The target is a DUF4440 domain-containing protein from Enterobacterales, possibly one domain of a longer chain. Its site combines helices and strands with several loops, and mixes hydrophobic patches with charged side chains, many of them arginines.

Target sequence: MTVVLDEIKALECSLHGVRRKDKLWLEKVLHADFREITRSGVMVDRQQTVAALTAETQDLRLEAEGFQLQTLNESCVILTYKTFLNRGNENRRYTLRASCWTNAGGTGWQMIFHQGTPAAETLTCG

Starting 91-residue minibinder: SPPPEAYFSAADLAVIANGEPEEILKVLERRLNEALDAGDREAAEAVVEVARRALIRVLADPSVSEEMKEEFKERRLHMRAQVYDQFPIPL

A model of the two together, with the target as the first chain:
């Protein structure tokens, strides 16, 4: 569903910049049962995620690309993509990402699951 | 929590306030390396914040060459990336 992809992509990308520290926005976007397996291998829930992001002191701007949507049904989709942080002249280091979004409550799409996985560096050797 | 300046010596703060851009970068990079080696998230984040503030001032200074402004941007981005790599956060 192209319209659903655009909507889910916009919601996902809203968490890659300035809005990622907005508690009210996070509480709208993150499902009550939200969990993440972080790129460092730690399991966090919604409350832990909101606390960590709202306490961030850095001005992070993640770049995202390679979005693909898998439609499981009309109220459940999986979004896959990859991100990098601008490192100046250094080679990019990607994090591969998957999110599960649900709209089963009928009140809008919310992220119920996220996982970040550091990309293998074998492709950077040239 | 303590202000970012609390994580620097008085001598380092004097260089950051009054030094040439390259001198400022060397102080920031040394202090960041110390924080990263110690696993000190608060200090590392403080250095990156001071680097961000210093960049704003450097970019606004007409006496600083465009080449040095670009170098400062690049090295600040590198410092931010080092902290992001060592101290991961959700999402």
């Amino acid at each position: 569903m192209t319209v659903v992809l655009d909507e889910i992509k916009a919601l996902e990308c809203s968490l890659h910049g300035v809005r990622r520290k907005d508690k009210l926005w996070l509480e709208k976007v993150l499902h009550a049962d939200f969990r993440e397996i972080t790129r460092s291998g730690v399991m966090v829930d919604r409350q832990q995620t909101v606390a960590a992001l709202t306490a961030e002191t850095q001005d992070l701007r993640l770049e995202a690309e390679g979005f693909q949507l898998q439609t499981l049904n009309e109220s459940c989709v999986i979004l896959t993509y990859k991100t990098f942080l601008n490192r100046g002249n250094e080679n990019r280091r990607y994090t591969l990402r998957a999110s599960c979004w649900t709209n089963a409550g009928g009140t809008g799409w919310q992220m119920i699951f996220h996982q970040g996985t550091p990309a293998a560096e074998t492709l950077t050797c040239g | 929590s303590p202000p970012p300046e609390a994580y620097f010596s008085a001598a380092d703060l004097a260089v950051i306030a009054n030094g040439e851009p390259e001198e400022i970068l060397k102080v920031l990079e040394r202090r960041l390396n110390e924080a990263l080696d110690a696993g000190d998230r608060e200090a590392a984040e403080a250095v990156v914040e001071v680097a961000r503030r210093a960049l704003i001032r450097v970019l606004a200074d007409p006496s600083v060459s465009e080449e040095m402004k670009e170098e400062f941007k690049e090295r600040r981005l590198h410092m931010r990336a080092q902290v992001y790599d060592q101290f991961p956060i959700p999402l």

All structures and binding effects here are computed, and none has been measured. At the start, the binder's fourth helix lies against the target's loops, while its tail reaches the helices and strands. Each design is built on the best design so far and compared with it.

Should the binder carry E49V, its predicted affinity falls sharply. Glu49, in the third helix, only grazes the target's Thr57, and valine finds no lasting partner. The binder shifts, gaining tail contacts but losing some with the target's Gly88, Asn89 and Glu90, which may explain the drop.

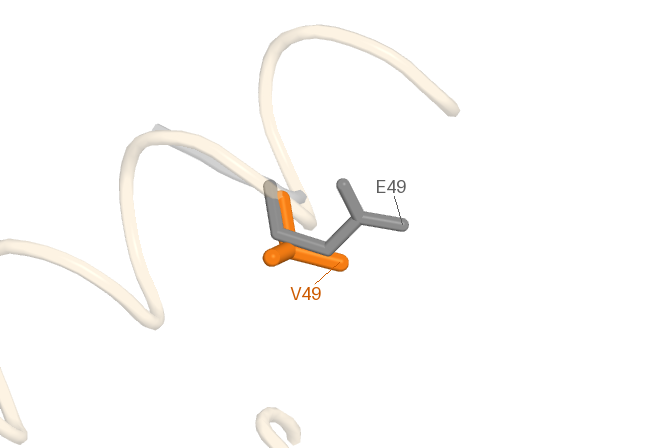
E49V, with the old binder laid onto the new pose: the old side chain is gray, the new one orange, and no target residue (blue in close-ups) is near enough to draw. These views use one predicted model apiece and draw its polar contacts as dashes; the text follows the consensus of the predictions, so the two can differ.

A quick pass on E74Y predicts much weaker binding. Glu74, in the fourth helix, rests against the target's Gly88 and Asn89 and hydrogen-bonds to the latter's backbone. With tyrosine, no reliable placement emerges, perhaps because the ring is too bulky for this loop.

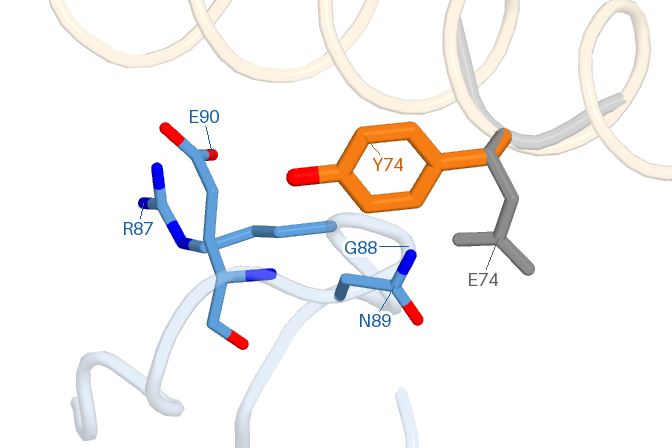
E74Y laid onto the earlier pose, beside the target's Arg87, Gly88, Asn89 and Glu90.

The Y84H variant shows far poorer predicted binding. Tyr84, in the fourth helix, nestles among the target's Arg39, Leu60, Leu62 and Leu85 and hydrogen-bonds to Arg39. Histidine leaves the pose uncertain; its smaller, more polar ring probably suits the leucines poorly.

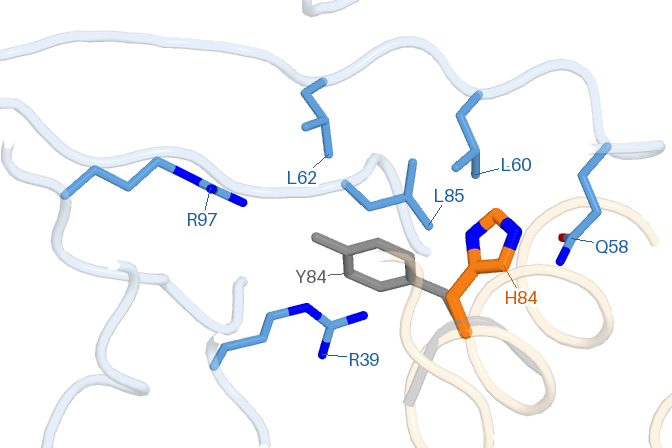
Y84H laid onto the earlier pose, near the target's Arg39, Leu60, Leu62 and Leu85.

With the change Y84L, the binder's modelled hold is much looser, and again no dependable pose emerges. Leucine is hydrophobic but lacks tyrosine's reach and flat face, so greasiness alone seems insufficient here.

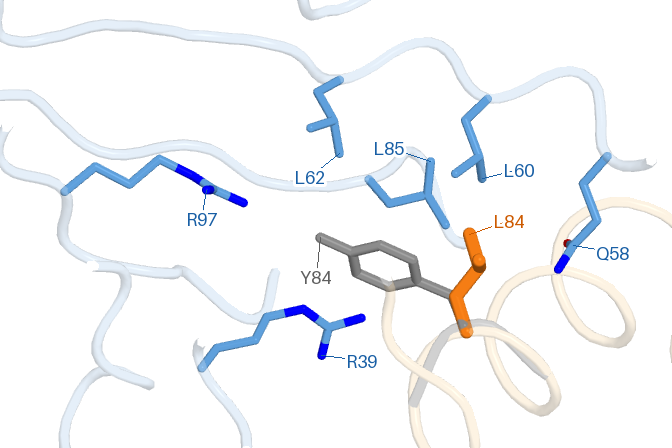
Y84L laid onto the earlier pose, near the target's Arg39, Leu60, Leu62 and Leu85.

Swap in Y84W and the binder is predicted to bind about as well as the best design so far. Tryptophan keeps the same packing and the backbone hydrogen bond to the target's Arg39, but loses the side-chain one. A large aromatic ring thus appears to matter more than the hydroxyl. Tyr84 stays.

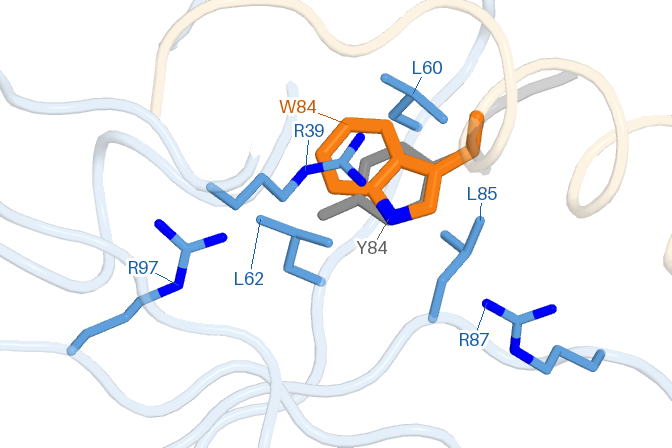
W84 after the Y84W change, among the target's Arg39, Leu60, Leu62 and Leu85.

Should the binder carry L77F, its expected affinity drops steeply. Leu77, in the fourth helix, lies against the target's Arg87 and Gly88, whereas phenylalanine meets Leu85 and Arg87. The binder's His78 loses the target's Glu90, and its Arg80 loses Leu85, suggesting that the ring disturbs its neighbours.

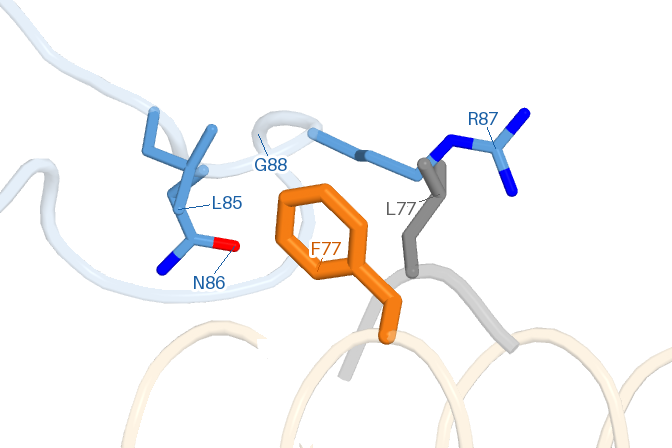
L77F beside the target's Leu85, Asn86, Arg87 and Gly88.

A quick pass on L77Q with Y84L predicts a large loss of binding. The model cannot place this binder with confidence. Y84L has that effect alone, so the pair reveals little about glutamine at 77.

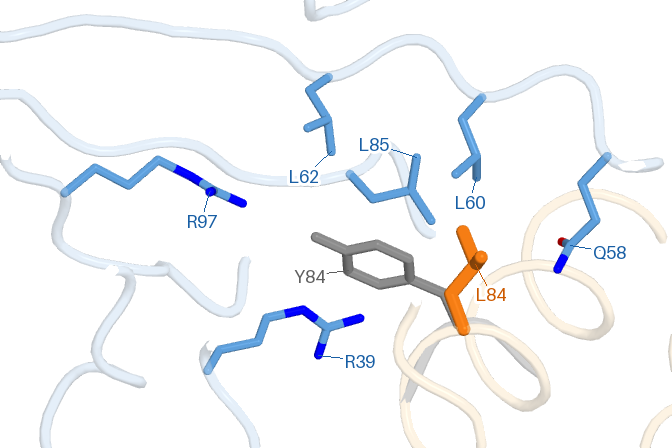
Y84L from the paired change, laid onto the earlier pose near the target's Arg39, Leu60, Leu62 and Leu85.

The I89P variant shows better predicted binding. Ile89, in the tail, leans on the target's Glu56, while proline only brushes Arg20, Glu56 and Leu60. The binder's terminal Leu91, however, gains contact with the target's Phe34. Proline restricts the backbone, and a third consecutive proline may hold the tail in a shape that seats Leu91 well. I89P is carried forward.

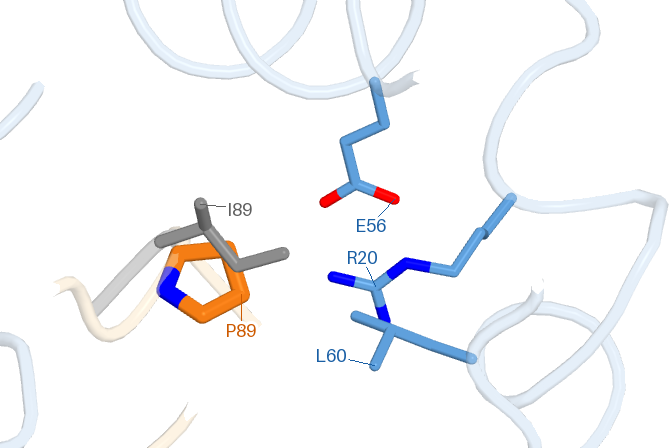
I89P near the target's Arg20, Glu56 and Leu60.

With the change A81I, the computed hold is far looser. Ala81, in the fourth helix, touches the target's Arg87, and isoleucine adds Leu85. But the binder's Glu74 and Leu77 lose the target's Gly88, and the hydrogen bond to Asn89 goes too. The branched side chain probably wedges helix and loop apart.

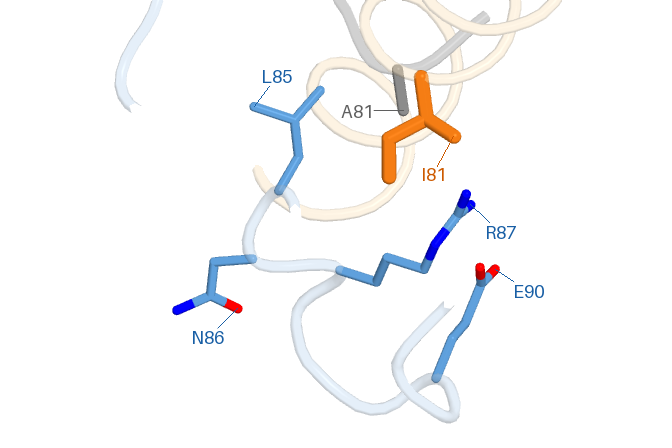
A81I beside the target's Leu85, Asn86, Arg87 and Glu90.

Swap in L77A and the binder is predicted to be weaker. Alanine touches the target's Asn86 in place of Arg87 and Gly88, and the binder's Glu74 loses its hydrogen bond to Asn89. New hydrogen bonds elsewhere do not compensate. With both phenylalanine and alanine faring worse, leucine's intermediate size seems to fit.

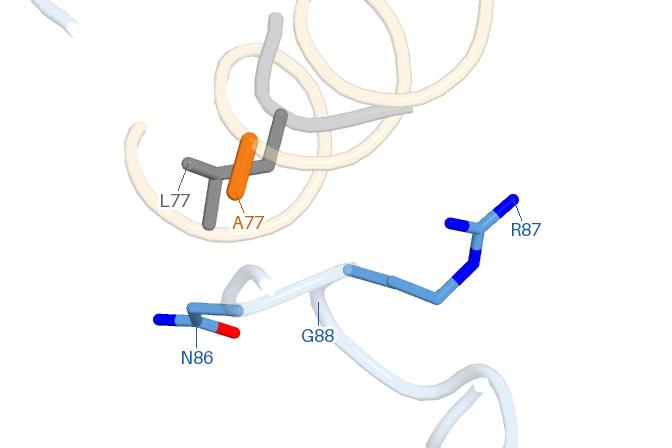
L77A beside the target's Asn86, Arg87 and Gly88.

Should the binder carry E49V now, alongside Pro89, its predicted affinity rises. Where glutamate only skims the target's Thr57, valine settles against it, a reasonable match for threonine's methyl group. The binder's Arg52 also gains a salt bridge to the target's Asp59. Only I89P separates this from the earlier attempt, so a change's effect can depend on a residue distant in sequence. E49V is kept.

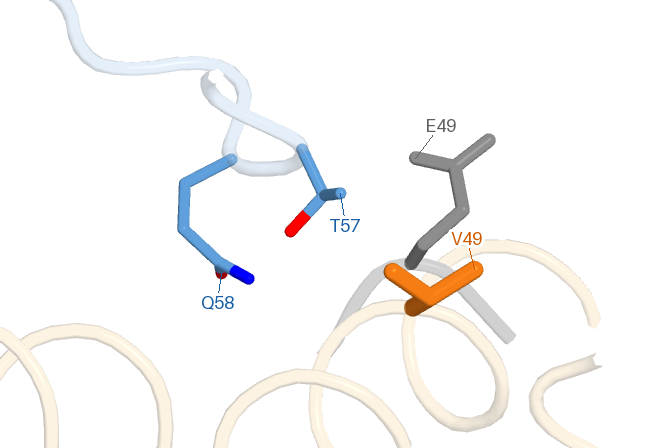
E49V beside the target's Thr57 and Gln58.

A quick pass on V48A with E74N predicts improved binding. In the third helix, alanine retreats from the target's Gln58, which valine touched. Asn74 keeps the target's Gly88 but releases Asn89, and the binder's His78 trades the target's Glu90 for a hydrogen bond to Arg87's backbone. Shorter side chains may let the helices settle, though neither change can be credited alone. Both are kept.

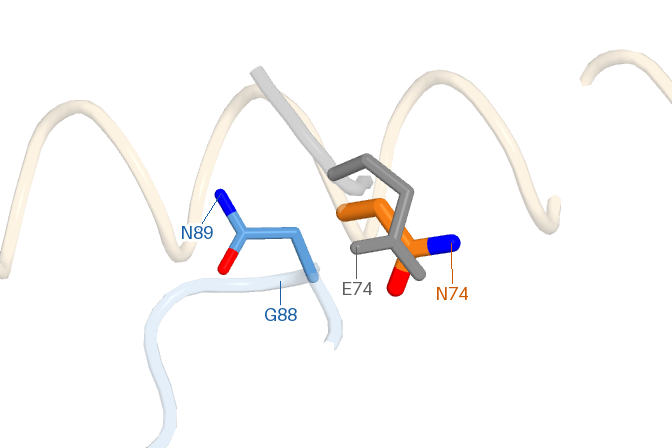
E74N from the paired change, beside the target's Gly88 and Asn89.

The K26R variant shows essentially unchanged predicted binding. At this second-helix position, neither lysine nor arginine makes lasting contact with the target, and the charge is the same. Lys26 stays.

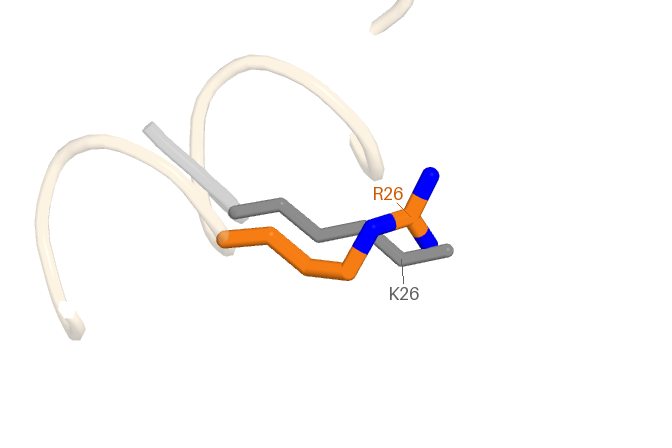
K26R, with no target residue near enough to draw.

With the change R80Q, the modelled hold is neither tighter nor looser. Arg80, in the fourth helix, forms a salt bridge and a hydrogen bond with the target's Asp59 and lies against Leu60 and Leu85. Glutamine still hydrogen-bonds to Asp59 and touches Leu60, so a neutral polar side chain apparently suffices. Arg80 stays.

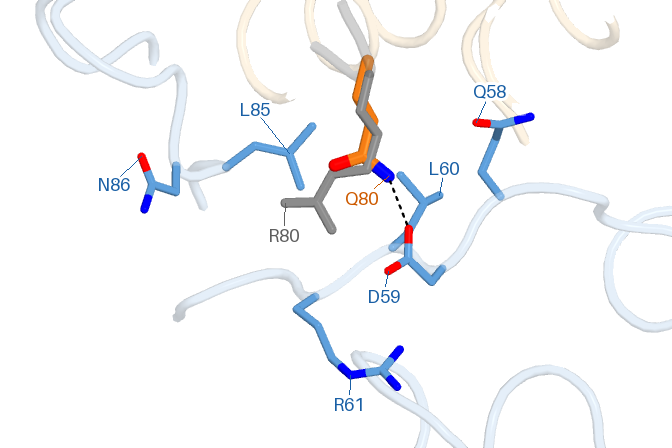
R80Q near the target's Asp59, Leu60 and Leu85.

Swap in R52T with P88E and the binder is expected to be far weaker. In the third helix, threonine gives up Arg52's salt bridge to the target's Asp59, and the binder's Arg76 and Arg80 also lose bonds to that residue. In the tail, Glu88 keeps proline's contact with the target's Arg39, adding a salt bridge to it and a hydrogen bond to Ser40's backbone. These gains may be outweighed by the losses at Asp59 or by a floppier tail.

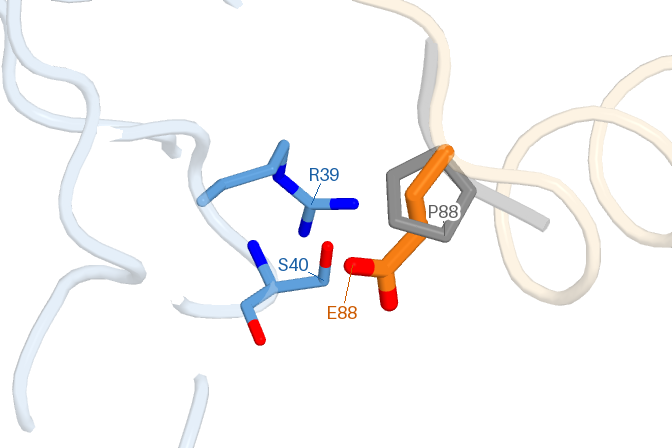
P88E from the paired change, beside the target's Arg39 and Ser40.

Should the binder carry R52V, its predicted affinity holds about steady. Valine also loses the target's Asp59, so this salt bridge looks dispensable. That casts suspicion on P88E in the previous design, without proof, since threonine and valine differ. Arg52 stays.

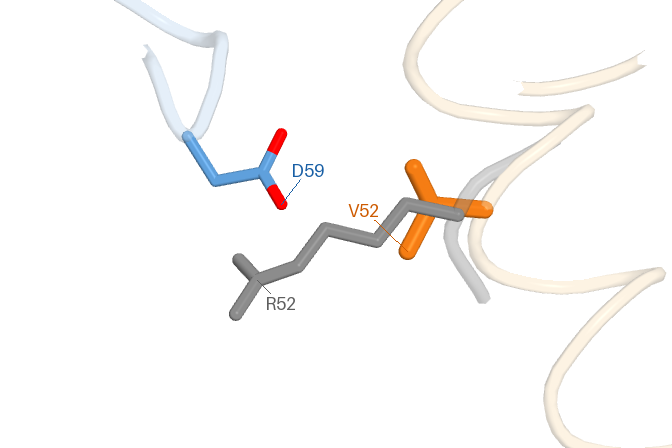
R52V near the target's Asp59.

A quick pass on A81F with L91I predicts much poorer binding. Phe81 reaches beyond the target's Arg87 to Leu60 and Leu85. Ile91 keeps its backbone hydrogen bonds and gains the target's Leu15, but loses leucine's packing with Glu36, Leu53 and Met111. The binder's Arg52 and Asn74 also lose contacts. Crowding at 81 would echo A81I, but either change could be responsible.

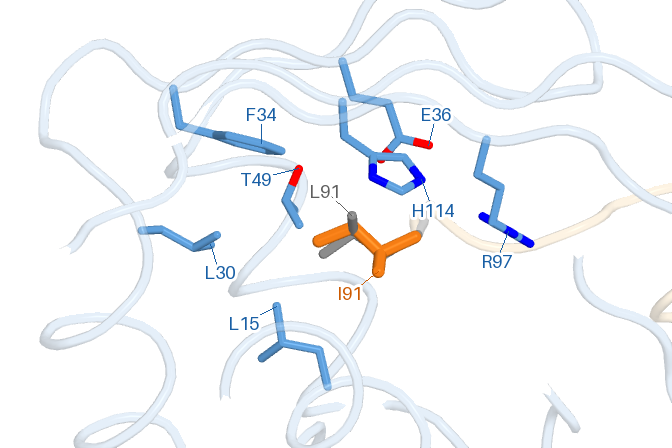
L91I from the paired change, among the target's Leu15, Phe34, Glu36, Thr49, Arg97 and His114.

The best design overall carries V48A, E49V, E74N and I89P. It is predicted to bind far better than the start, with a confidently modelled interface.

Final sequence: SPPPEAYFSAADLAVIANGEPEEILKVLERRLNEALDAGDREAAEAVAVVARRALIRVLADPSVSEEMKEEFKNRRLHMRAQVYDQFPPPL

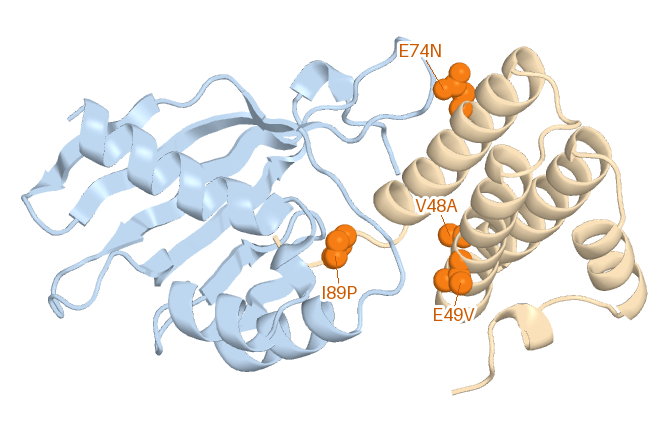
The final complex, with the target pale blue, the binder pale orange and side chains that differ from the start as orange spheres.

For this target, the predictions favor a large aromatic at binder position 84, tyrosine or tryptophan, against the target's Arg39, Leu60, Leu62 and Leu85. They favor prolines at 88 to 90 leading to Leu91, which sits among the target's Phe34, Thr49, Leu53, Met111 and His114 and bonds through its backbone to Glu36 and Arg97. Along the target's loop from Leu85 to Asn89, they favor Leu77 and a small Ala81, with Asn74 accompanied by Ala48. Val49 suits the target's Thr57 once Pro89 is present.

The binder's Asp85 pairs with the target's Arg87 and Arg93, though it is never varied, while the arginines at 52 and 80 each appear replaceable. The predictions argue against bulky side chains at 74, 77 and 81, alanine at 77, and histidine or leucine at 84. A new local contact is no sure gain when established ones are lost elsewhere.